The target is ribosomal-protein-alanine N-acetyltransferase from an unclassified member of the Acidobacteriota, an enzyme that acetylates the N-terminal alanine of a ribosomal protein. The chain shown may be one domain of it. Every structure and binding effect described here is computed, not measured.

Target sequence: MTAPPEVAIRAGGSEDLAALVRLEGLAFTPPWNSAQLASYLALPTSRTWLLSGGTPSRTLAYALFQVVAGEAELLRVGCDPGHRRRGLGRRLLAEALETLAAAGAERCFLDVAAGNHAALALYRSLGFRETGRRPGYYPSGETALLFTRESRTAR

The starting design is a 93-residue minibinder.

Starting design: MSKNPLLRLLQYISEVEFLYKPGQLEEFKEDVKKFFKRRGEEEFLEKFEEIFDEVMKNEKDFEKQKEKLAEEMFKLYREFKYEKGWTLNDDGR

A model of the two together, with the target as the first chain:
């Protein structure tokens, strides 16, 4: 039996700006720029999660949230394209969502392109469900699906 | 502070929840109005003022006032993001 590859998941902050800029540039076109990421990281309501792994260890995935009044929003999730299909995004989001729920977040919402079937499957596997649509929302003209996860597990 | 209206709105939401003290909420209101008025965001201003006035009318405890303001402003954030075309990307992407 081989041990599973080591990854470490942690909360991040302003010290992680360089890693986020790098991953954002790999994961998105166009990426958020350094100023946008820095502004986000400076907000007291921001919650950043990072996944690291490999030898030497480096950041492979990230998730950016906002939490206000018991409502969480997943703003961004990105993964190093060379490490896709390892379930890293799912592992990161599962831990982040559990931690946010334990800290009092009653629900989490996000938007996702209707044609992004892999992301839809991922979010559904994490307990998100469609709660709305916004036709023409993205610059491409593609519909955004609005997803919500209820997270009050301590009933 | 960011020139992006959604990110600036998140900054104001964070500030009202964590940084303002009793007696400063009128100053907060004026700060928000100043930024968005310069940008010509009249629909946002109308809704923000309605929210602010309603919260101040219905809630007298400062801690609850700031929490309710943050909650209502976050709803306004979602409305303008998803229904009025505001985006977190400065470049219109």
């Amino acid at each position: 039996m081989t041990a599973p590859p080591e990854v470490a998941i942690r909360a991040g902050g302003s010290e992680d700006l360089a890693a986020l800029v790098r991953l954002e540039g790999l994961a998105f076109t166009p990426p958020w720029n350094s100023a946008q990421l820095a502004s986000y990281l400076a907000l007291p309501t921001s919650r950043t999660w990072l996944l690291s792994g490999g030898t030497p260890s480096r950041t492979l995935a990230y998730a950016l949230f906002q939490v206000v009044a018991g409502e969480a929003e997943l703003l961004r999730v990105g993964c190093d394209p060379g490490h896709r299909r390892r379930g890293l995004g799912r592992r990161l989001l599962a831990e982040a969502l559990e931690t946010l729920a334990a800290a009092g977040a009653e629900r989490c919402f996000l938007d996702v392109a209707a044609g992004n079937h892999a992301a839809l499957a991922l979010y559904r596997s994490l307990g998100f469900r469609e709660t709305g649509r916004r036709p023409g929302y993205y610059p491409s003209g593609e519909t955004a699906l609005l997803f919500t996860r209820e997270s009050r597990t301590a009933r | 502070m960011s020139k992006n209206p959604l990110l600036r709105l998140l900054q104001y939401i964070s500030e009202v929840e964590f940084l303002y003290k009793p007696g400063q909420l009128e100053e907060f209101k004026e700060d928000v109005k100043k930024f968005f008025k310069r940008r010509g965001e009249e629909e946002f201003l109308e809704k923000f003022e309605e929210i602010f006035d309603e919260v101040m009318k219905n809630e007298k405890d400062f801690e609850k006032q700031k929490e309710k303001l943050a909650e209502e402003m976050f709803k306004l954030y979602r409305e303008f993001k998803y229904e009025k075309g505001w985006t977190l990307n400065d470049d219109g992407r």

In its predicted pose, two helices and a tail do most of the work. Helix 1 lays Leu7, Leu10, Ser14 and Phe18 along the target's Ser39, Leu43 and Pro44. Helix 4 crosses the target's strands: Phe74 meets Val68, Glu71 and Phe109, while Arg78, Lys81 and Tyr82 face an acidic patch that includes Glu71, Glu73 and Asp111. Glu83 pairs with the target's Arg134, and Leu88, in the tail, rests on Trp32. This design is the first current lead.

## Design 1: position 46

Problem: Glu46 sits on helix 3 and has no lasting contact with the target. True or false: Glu46Lys strengthens predicted binding to the target.

Solution: False; predicted binding is essentially unchanged, and the current lead stays. Lys46 finds no lasting target contact either. Reversing a charge probably matters little this far from the interface.

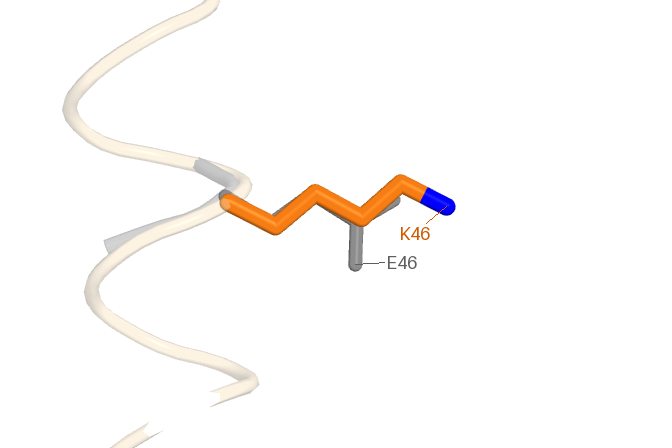
Glu46Lys on the binder, old side chain gray and new one orange, with no target residue (blue) close enough to be drawn. Here and below, any dashes link polar atoms that lie close in one sampled model; the description keeps to bonds found in a majority of the models.

## Design 2: position 74

Problem: Phe74, on helix 4, lies against the target's Val68, Glu71 and Phe109. Will the target be bound less tightly, by prediction, after Phe74Arg?

Solution: Yes, less tightly, so the mutation is dropped. Arg74 keeps only Val68. Nearby, Glu71 of the binder loses Ala69 and Ser14 trades Pro44 for Leu43. A likely reason is that a charged chain replaces an aromatic one beside greasy Val68 and Phe109.

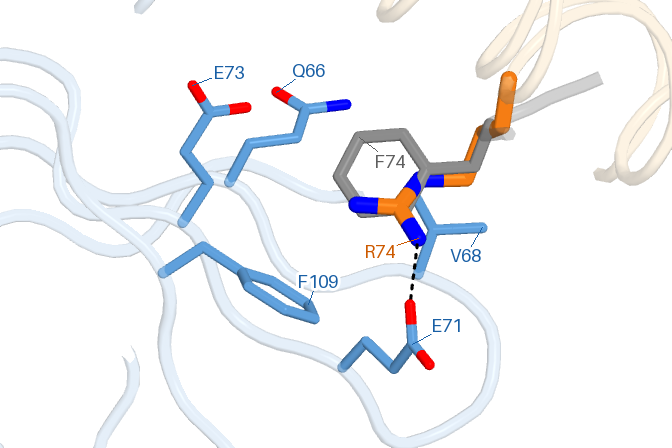
Phe74Arg beside target residues Gln66, Val68, Glu71, Glu73 and Phe109.

## Design 3: position 82

Problem: Tyr82, on helix 4, hydrogen-bonds to the target's Glu73 and Asp111 and also touches Tyr137 and Leu146. Does the Tyr82Glu variant retain less predicted affinity for the target than the current lead?

Solution: Yes, it is predicted to retain less, and the lead is kept. Glu82 now touches Arg134 and Leu146, with its backbone hydrogen-bonding to Arg134. The bonds to Glu73 and Asp111 are gone, and an acidic side chain probably suits that acidic pair poorly.

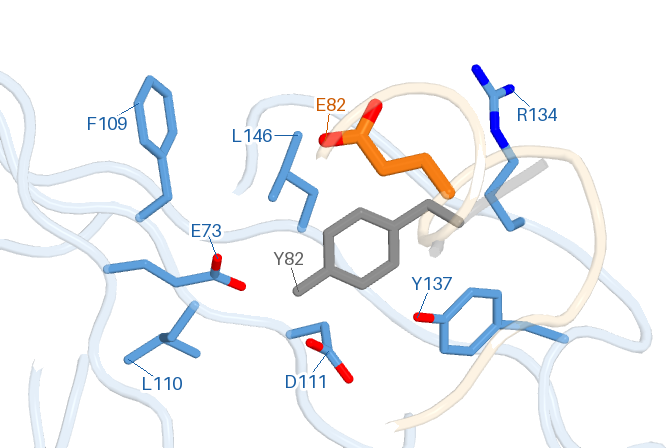
Tyr82Glu beside target residues Glu73, Phe109, Leu110, Asp111, Arg134, Tyr137 and Leu146.

## Design 4: a larger ring at 82

Problem: The same Tyr82, with the same hydrogen bonds to the target's Glu73 and Asp111, now becomes tryptophan. Is predicted binding to the target enhanced by the Tyr82Trp variant?

Solution: No, it is diminished, and the lead does not change. Trp82 touches more of the target, reaching from Asp111 across Arg133 and Arg134 to Leu146, yet both side-chain hydrogen bonds disappear. Their loss is the likelier explanation, since the aromatic surface has grown.

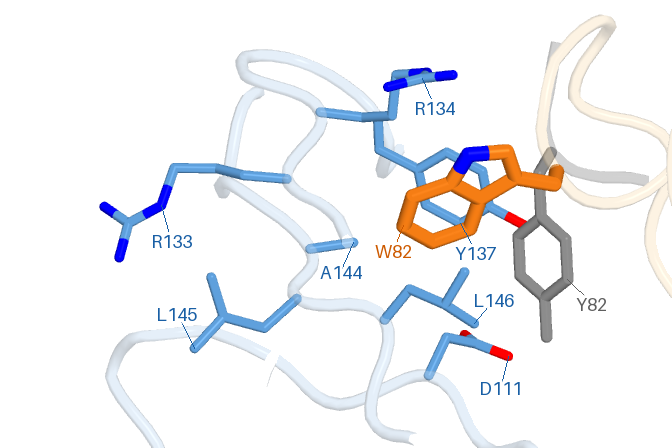
Tyr82Trp beside target residues Asp111, Arg133, Arg134, Tyr137, Ala144, Leu145 and Leu146.

## Design 5: position 71

Problem: The binder's Glu71, on helix 4, rests on the target's Ala69. The target has a glutamate of its own numbered 71 nearby. What would you expect the binder mutation Glu71Arg to do to the predicted strength of binding, if anything?

Solution: Probably strengthen it: the variant is predicted to bind better and becomes the current lead. Arg71 still rests on Ala69, so the listed contacts do not explain the gain. A plausible reason is charge, as a basic residue should be more welcome than an acidic one near the target's Glu71.

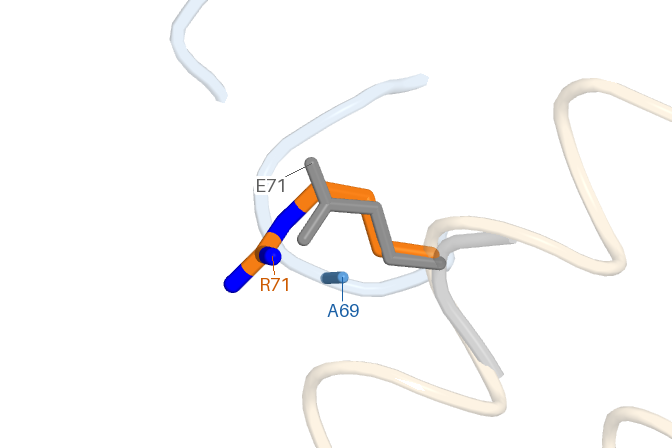
Glu71Arg on the binder beside target residue Ala69.

## Design 6: position 83

Problem: Glu83, towards the end of helix 4, touches the target's Arg134 and forms a salt bridge with it. Is Glu83Gln a neutral change as far as predicted binding goes?

Solution: Yes, neutral, and the lead stays as it is. Gln83 has no lasting target contact, and the tail's Asp90 loses a hydrogen bond to the target's Asn33. Arg71 does now touch the target's Glu71. The salt bridge to Arg134 seems to add little in the model.

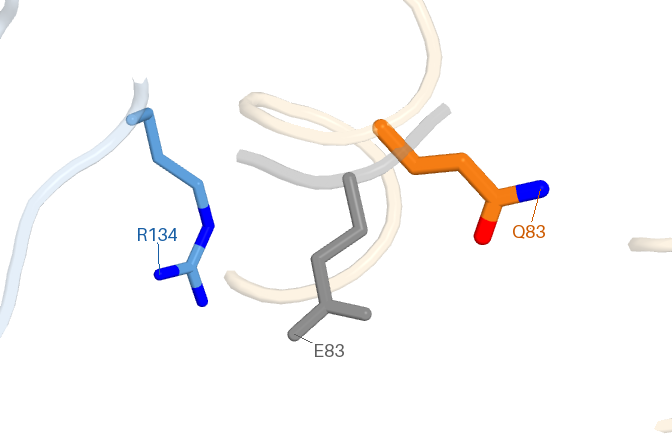
Glu83Gln beside target residue Arg134.

## Design 7: position 7

Problem: Leu7, near the start of helix 1, makes only slight contact with the target's Ser39 and Leu43. True or false: Leu7Arg strengthens predicted binding to the target.

Solution: True, predicted binding improves, and this variant is the new current lead, carrying Arg71 as well. Arg7 lies against Gln36. Several contacts elsewhere vanish, including the Leu88 backbone hydrogen bond to Gln36, so the contacts account for the gain only in part. A polar chain may simply suit polar Gln36 better.

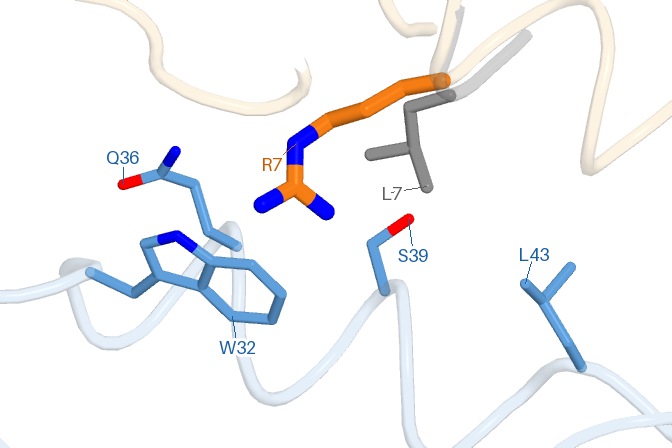
Leu7Arg beside target residues Trp32, Gln36, Ser39 and Leu43.

## Design 8: position 71 again

Problem: In the current lead, Arg71 forms a salt bridge with the target's Glu71, and its side chain hydrogen-bonds to the backbone of Ala69. It also sits close to Arg107, a like charge. Will the target be bound less tightly, by prediction, after Arg71Asp?

Solution: Yes, far less tightly, and the lead keeps Arg71. Asp71 still touches Ala69, but the salt bridge and hydrogen bond are lost. An acidic side chain probably meets repulsion from the target's Glu71.

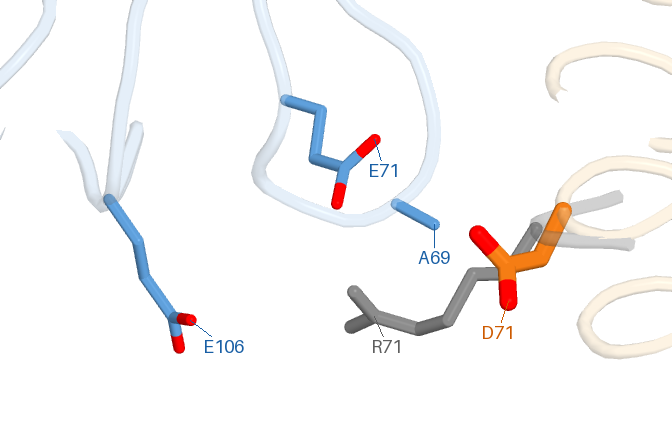
Arg71Asp on the binder beside target residues Ala69, Glu71 and Glu106.

## Design 9: position 81

Problem: Lys81, on helix 4, forms salt bridges with both Glu73 and Asp111 of the target. Does the Lys81Ser variant retain less predicted affinity for the target than the current lead?

Solution: Yes, it is predicted to retain much less, and the lead is unchanged. The model does not place this variant reliably, so there are no new contacts to read. Serine is short and uncharged, and probably cannot replace a lysine between two acids.

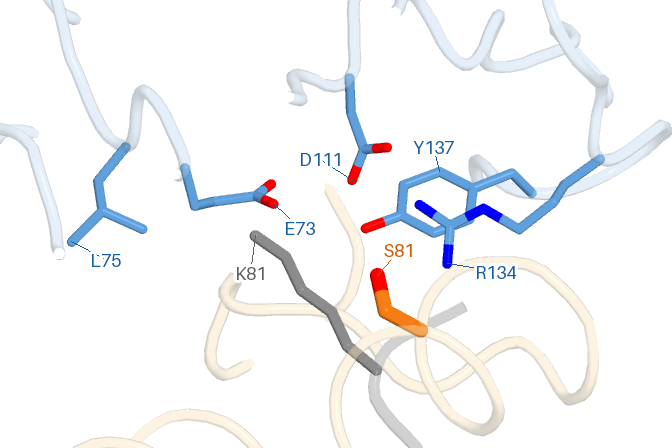
Lys81Ser beside target residues Glu73, Leu75, Asp111, Arg134 and Tyr137.

## Design 10: three lysines on helix 4

Problem: Three mutations arrive together: Arg71Lys, Tyr82Lys and Glu83Lys. Arg71 bridges to the target's Glu71, Tyr82 hydrogen-bonds to Asp111, and Glu83 bridges to Arg134. Is predicted binding to the target enhanced by the triple variant?

Solution: No, it is greatly diminished, and none of the three is carried forward. Lys71 keeps only Ala69, Lys82 touches Arg134 and Leu146, and Lys83 has no lasting contact. All three polar links are lost, and this variant cannot show which loss matters most.

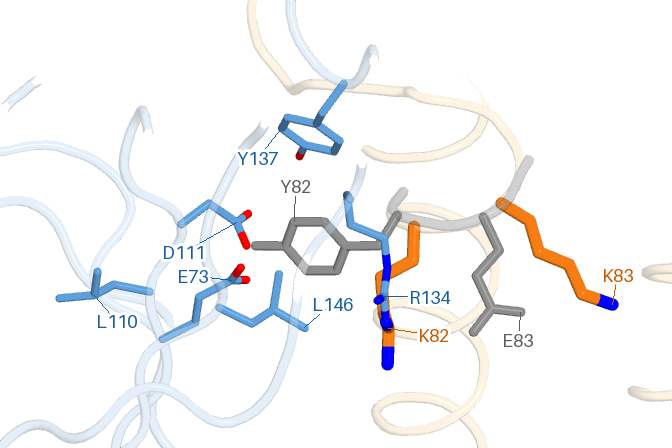
Tyr82Lys and Glu83Lys beside target residues Glu73, Leu110, Asp111, Arg134, Tyr137 and Leu146.

## Design 11: position 18

Problem: Phe18, on helix 1, rests against the target's Pro44. What would you expect Phe18Tyr to do to the predicted strength of binding, if anything?

Solution: Probably nothing: the two are predicted to bind about equally, and the lead keeps Phe18. Tyr18 still covers Pro44 and adds Thr45, while the neighbouring Glu17 side chain hydrogen-bonds to the backbone of Ala69. The aromatic ring survives the mutation, which may be what counts here.

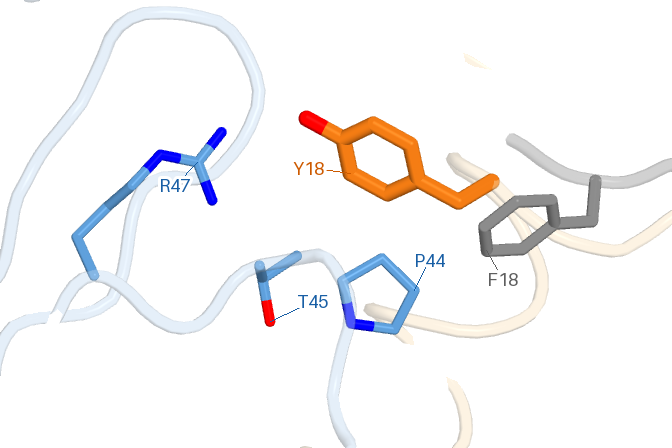
Phe18Tyr beside target residues Pro44, Thr45 and Arg47.

## Design 12: position 83 again

Problem: Glu83 still holds its salt bridge with the target's Arg134. Is Glu83Asn a neutral change as far as predicted binding goes?

Solution: Yes, neutral, and the lead stands. Asn83 hydrogen-bonds to Arg134 in place of the salt bridge. As glutamine here also made no real difference, the model seems not to depend on a negative charge at this spot.

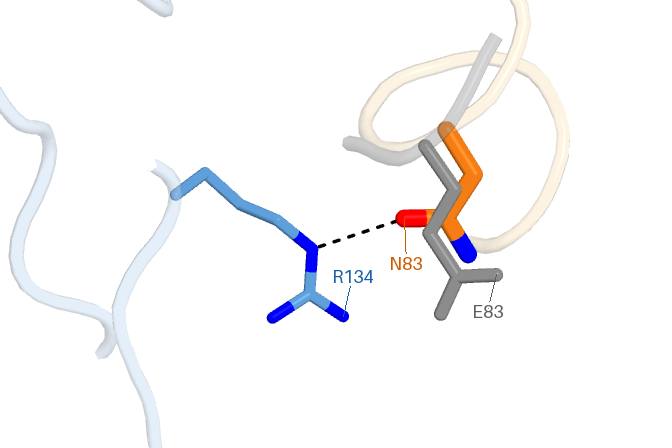
Glu83Asn beside target residue Arg134.

## Design 13: tryptophan at 82 in the newer lead

Problem: Tyr82 now hydrogen-bonds to the target's Asp111 and touches Arg134, Tyr137 and Leu146. The lead around it has gained Arg7 and Arg71. True or false: Tyr82Trp strengthens predicted binding to the target.

Solution: False; predicted binding gets much weaker, and Tyr82 stays. Trp82 again spreads widely, from Asp111 to Leu146, and again has no hydrogen bond to Asp111. The extra surface apparently does not make up for that lost polar contact.

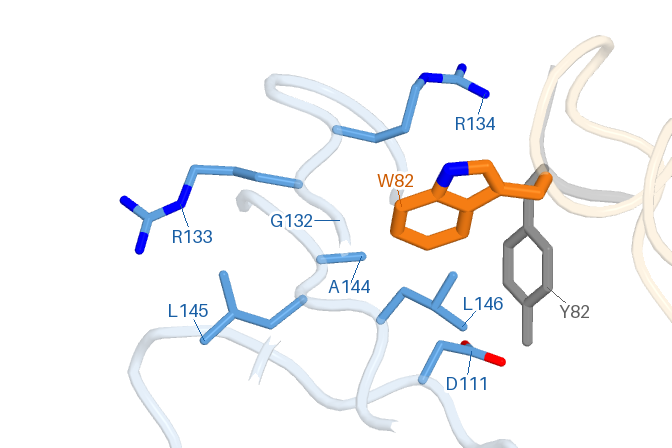
Tyr82Trp in the newer lead beside target residues Asp111, Gly132, Arg133, Arg134, Ala144, Leu145 and Leu146.

## Design 14: phenylalanine at 82

Problem: Tyr82Phe keeps the ring and removes only the hydroxyl group from the residue that hydrogen-bonds to the target's Asp111. Will the target be bound less tightly, by prediction, after this mutation?

Solution: Yes, less tightly, so the lead is retained. Phe82 still touches Asp111, Arg134 and Leu146 and adds Gly132 and Arg133, but it cannot form the side-chain hydrogen bond. This smallest of changes gives the clearest hint that the hydroxyl matters.

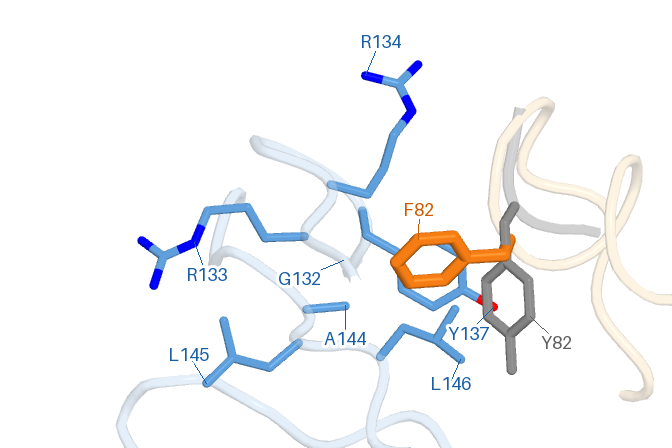
Tyr82Phe beside target residues Gly132, Arg133, Arg134, Tyr137, Ala144, Leu145 and Leu146.

## Design 15: position 74 again

Problem: In the current lead, Phe74 lies against the target's Val68 and Glu71. Does the Phe74Gln variant retain less predicted affinity for the target than the lead?

Solution: Yes, it is predicted to retain less, and Phe74 is kept. Gln74 touches Val68 alone. Glutamine carries no charge, so charge cannot be the whole story at this position; losing the greasy aromatic ring fits both this result and the earlier one with arginine.

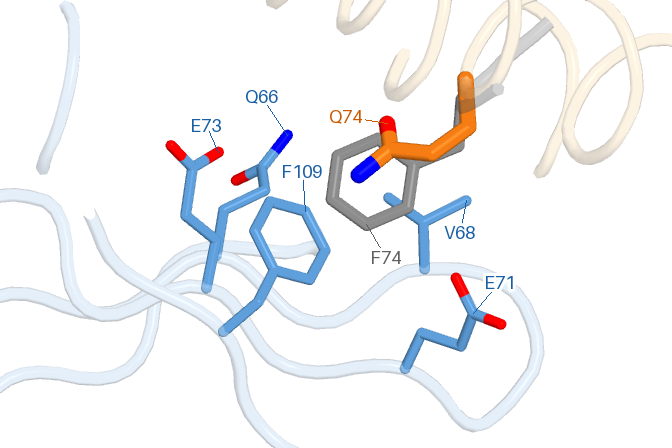
Phe74Gln beside target residues Gln66, Val68, Glu71, Glu73 and Phe109.

## Design 16: positions 7, 17 and 71 together

Problem: Arg7Phe, Glu17Tyr and Arg71Lys are made at once. Arg7 lies on the target's Gln36, Glu17 has no lasting contact, and Arg71 bridges to Glu71 and hydrogen-bonds to the backbone of Ala69. Is predicted binding to the target enhanced by this variant?

Solution: No, it is essentially unaltered, and the lead keeps its own residues. Phe7 moves onto Ser39, Tyr40 and Leu43, Tyr17 touches Thr45 and hydrogen-bonds to the backbone of Ala69, and Lys71 keeps only Ala69. Gains may be offsetting losses, but the mutations cannot be separated.

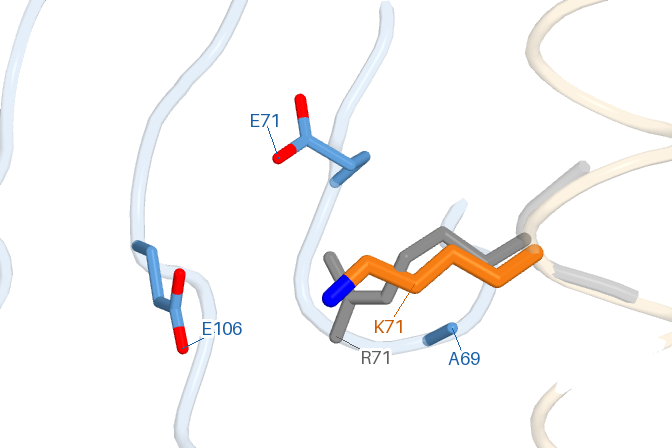
Arg71Lys on the binder beside target residues Ala69, Glu71 and Glu106.

## Design 17: position 78

Problem: Arg78, on helix 4, forms a salt bridge with the target's Glu71 and lies along Phe109. What would you expect Arg78Met to do to the predicted strength of binding, if anything?

Solution: Probably weaken it: the variant is predicted to bind less well, and the lead stays. Met78 still touches Phe109 but has no charge to offer Glu71, which is the likely cost. Lys81 also loses its salt bridge with Asp111.

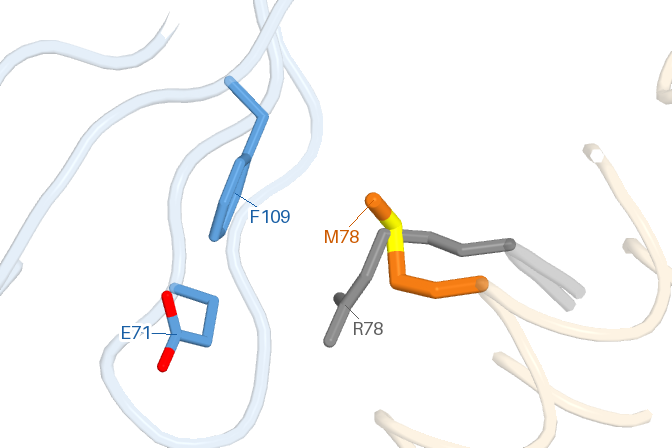
Arg78Met beside target residues Glu71 and Phe109.

## Design 18: positions 67, 77 and 89 together

Problem: Glu67Tyr, Tyr77Gln and Asn89Gly are combined. Glu67 and Tyr77 are on helix 4 and Asn89 is in the tail. Glu67 only grazes the target's Ala69, Tyr77 hydrogen-bonds to Glu73, and Asn89 skims Trp32 and Gln36. Is this a neutral change as far as predicted binding goes?

Solution: No, it is predicted to be beneficial, and the variant becomes the current lead. Tyr67 touches Ala69 and hydrogen-bonds to its backbone, Gln77 hardly meets Glu73, and the backbone of Gly89 hydrogen-bonds to Gln36. The new contacts at 67 and 89 may outweigh the loss at 77, though no variant tests them apart.

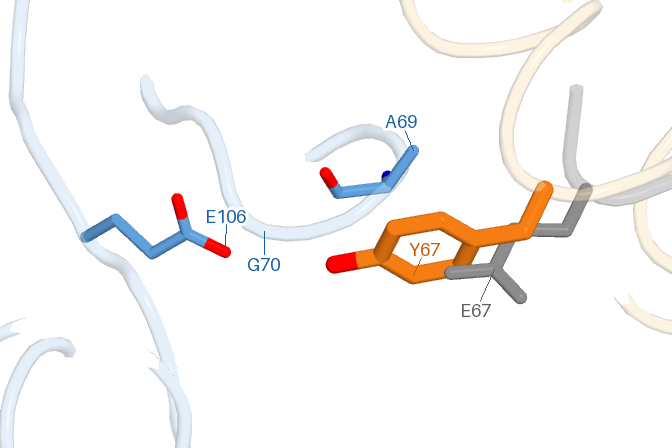
Glu67Tyr on the binder beside target residues Ala69, Gly70 and Glu106.

## The final design

With no further variants to compare, this last lead is the best design overall, predicted to bind far better than the starting one. It carries Leu7Arg, Glu67Tyr, Glu71Arg, Tyr77Gln and Asn89Gly.

Final design: MSKNPLRRLLQYISEVEFLYKPGQLEEFKEDVKKFFKRRGEEEFLEKFEEIFDEVMKNEKDFEKQKYKLAREMFKLQREFKYEKGWTLGDDGR

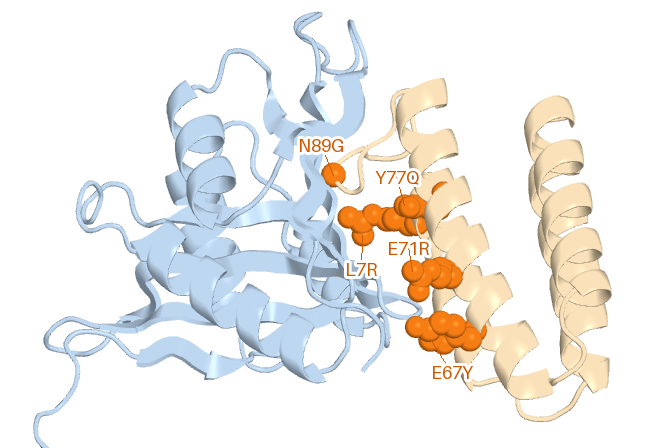
The whole final complex, target pale blue and binder pale orange, with the side chains that differ from the start as orange spheres.

## What this target wants from a binder

The predictions favor a helix that brings basic and aromatic side chains to the target's acidic strands. Lys81 should stay long and positive between Glu73 and Asp111; serine there is predicted to be very costly. Arg78 should keep its charge for Glu71. At position 71, arginine is favored over glutamate and strongly over aspartate, while lysine was tried only alongside other mutations.

Position 82 wants tyrosine. Phenylalanine, tryptophan and glutamate are all predicted to be worse, and all lose the side-chain hydrogen bond to Asp111, so a bigger ring is no substitute. Position 74 wants phenylalanine against Val68, not arginine or glutamine.

On helix 1, arginine at 7 is favored over leucine, though the reason is uncertain, and either phenylalanine or tyrosine serves at 18. Position 83 tolerates glutamine or asparagine, and 46 tolerates lysine. Tyr67, Gln77 and Gly89 are favored as a set, with their separate shares unknown.

Above all, the predictions advise against placing acidic side chains near Glu71, Glu73 and Asp111, and against trading a well-placed polar contact for extra surface.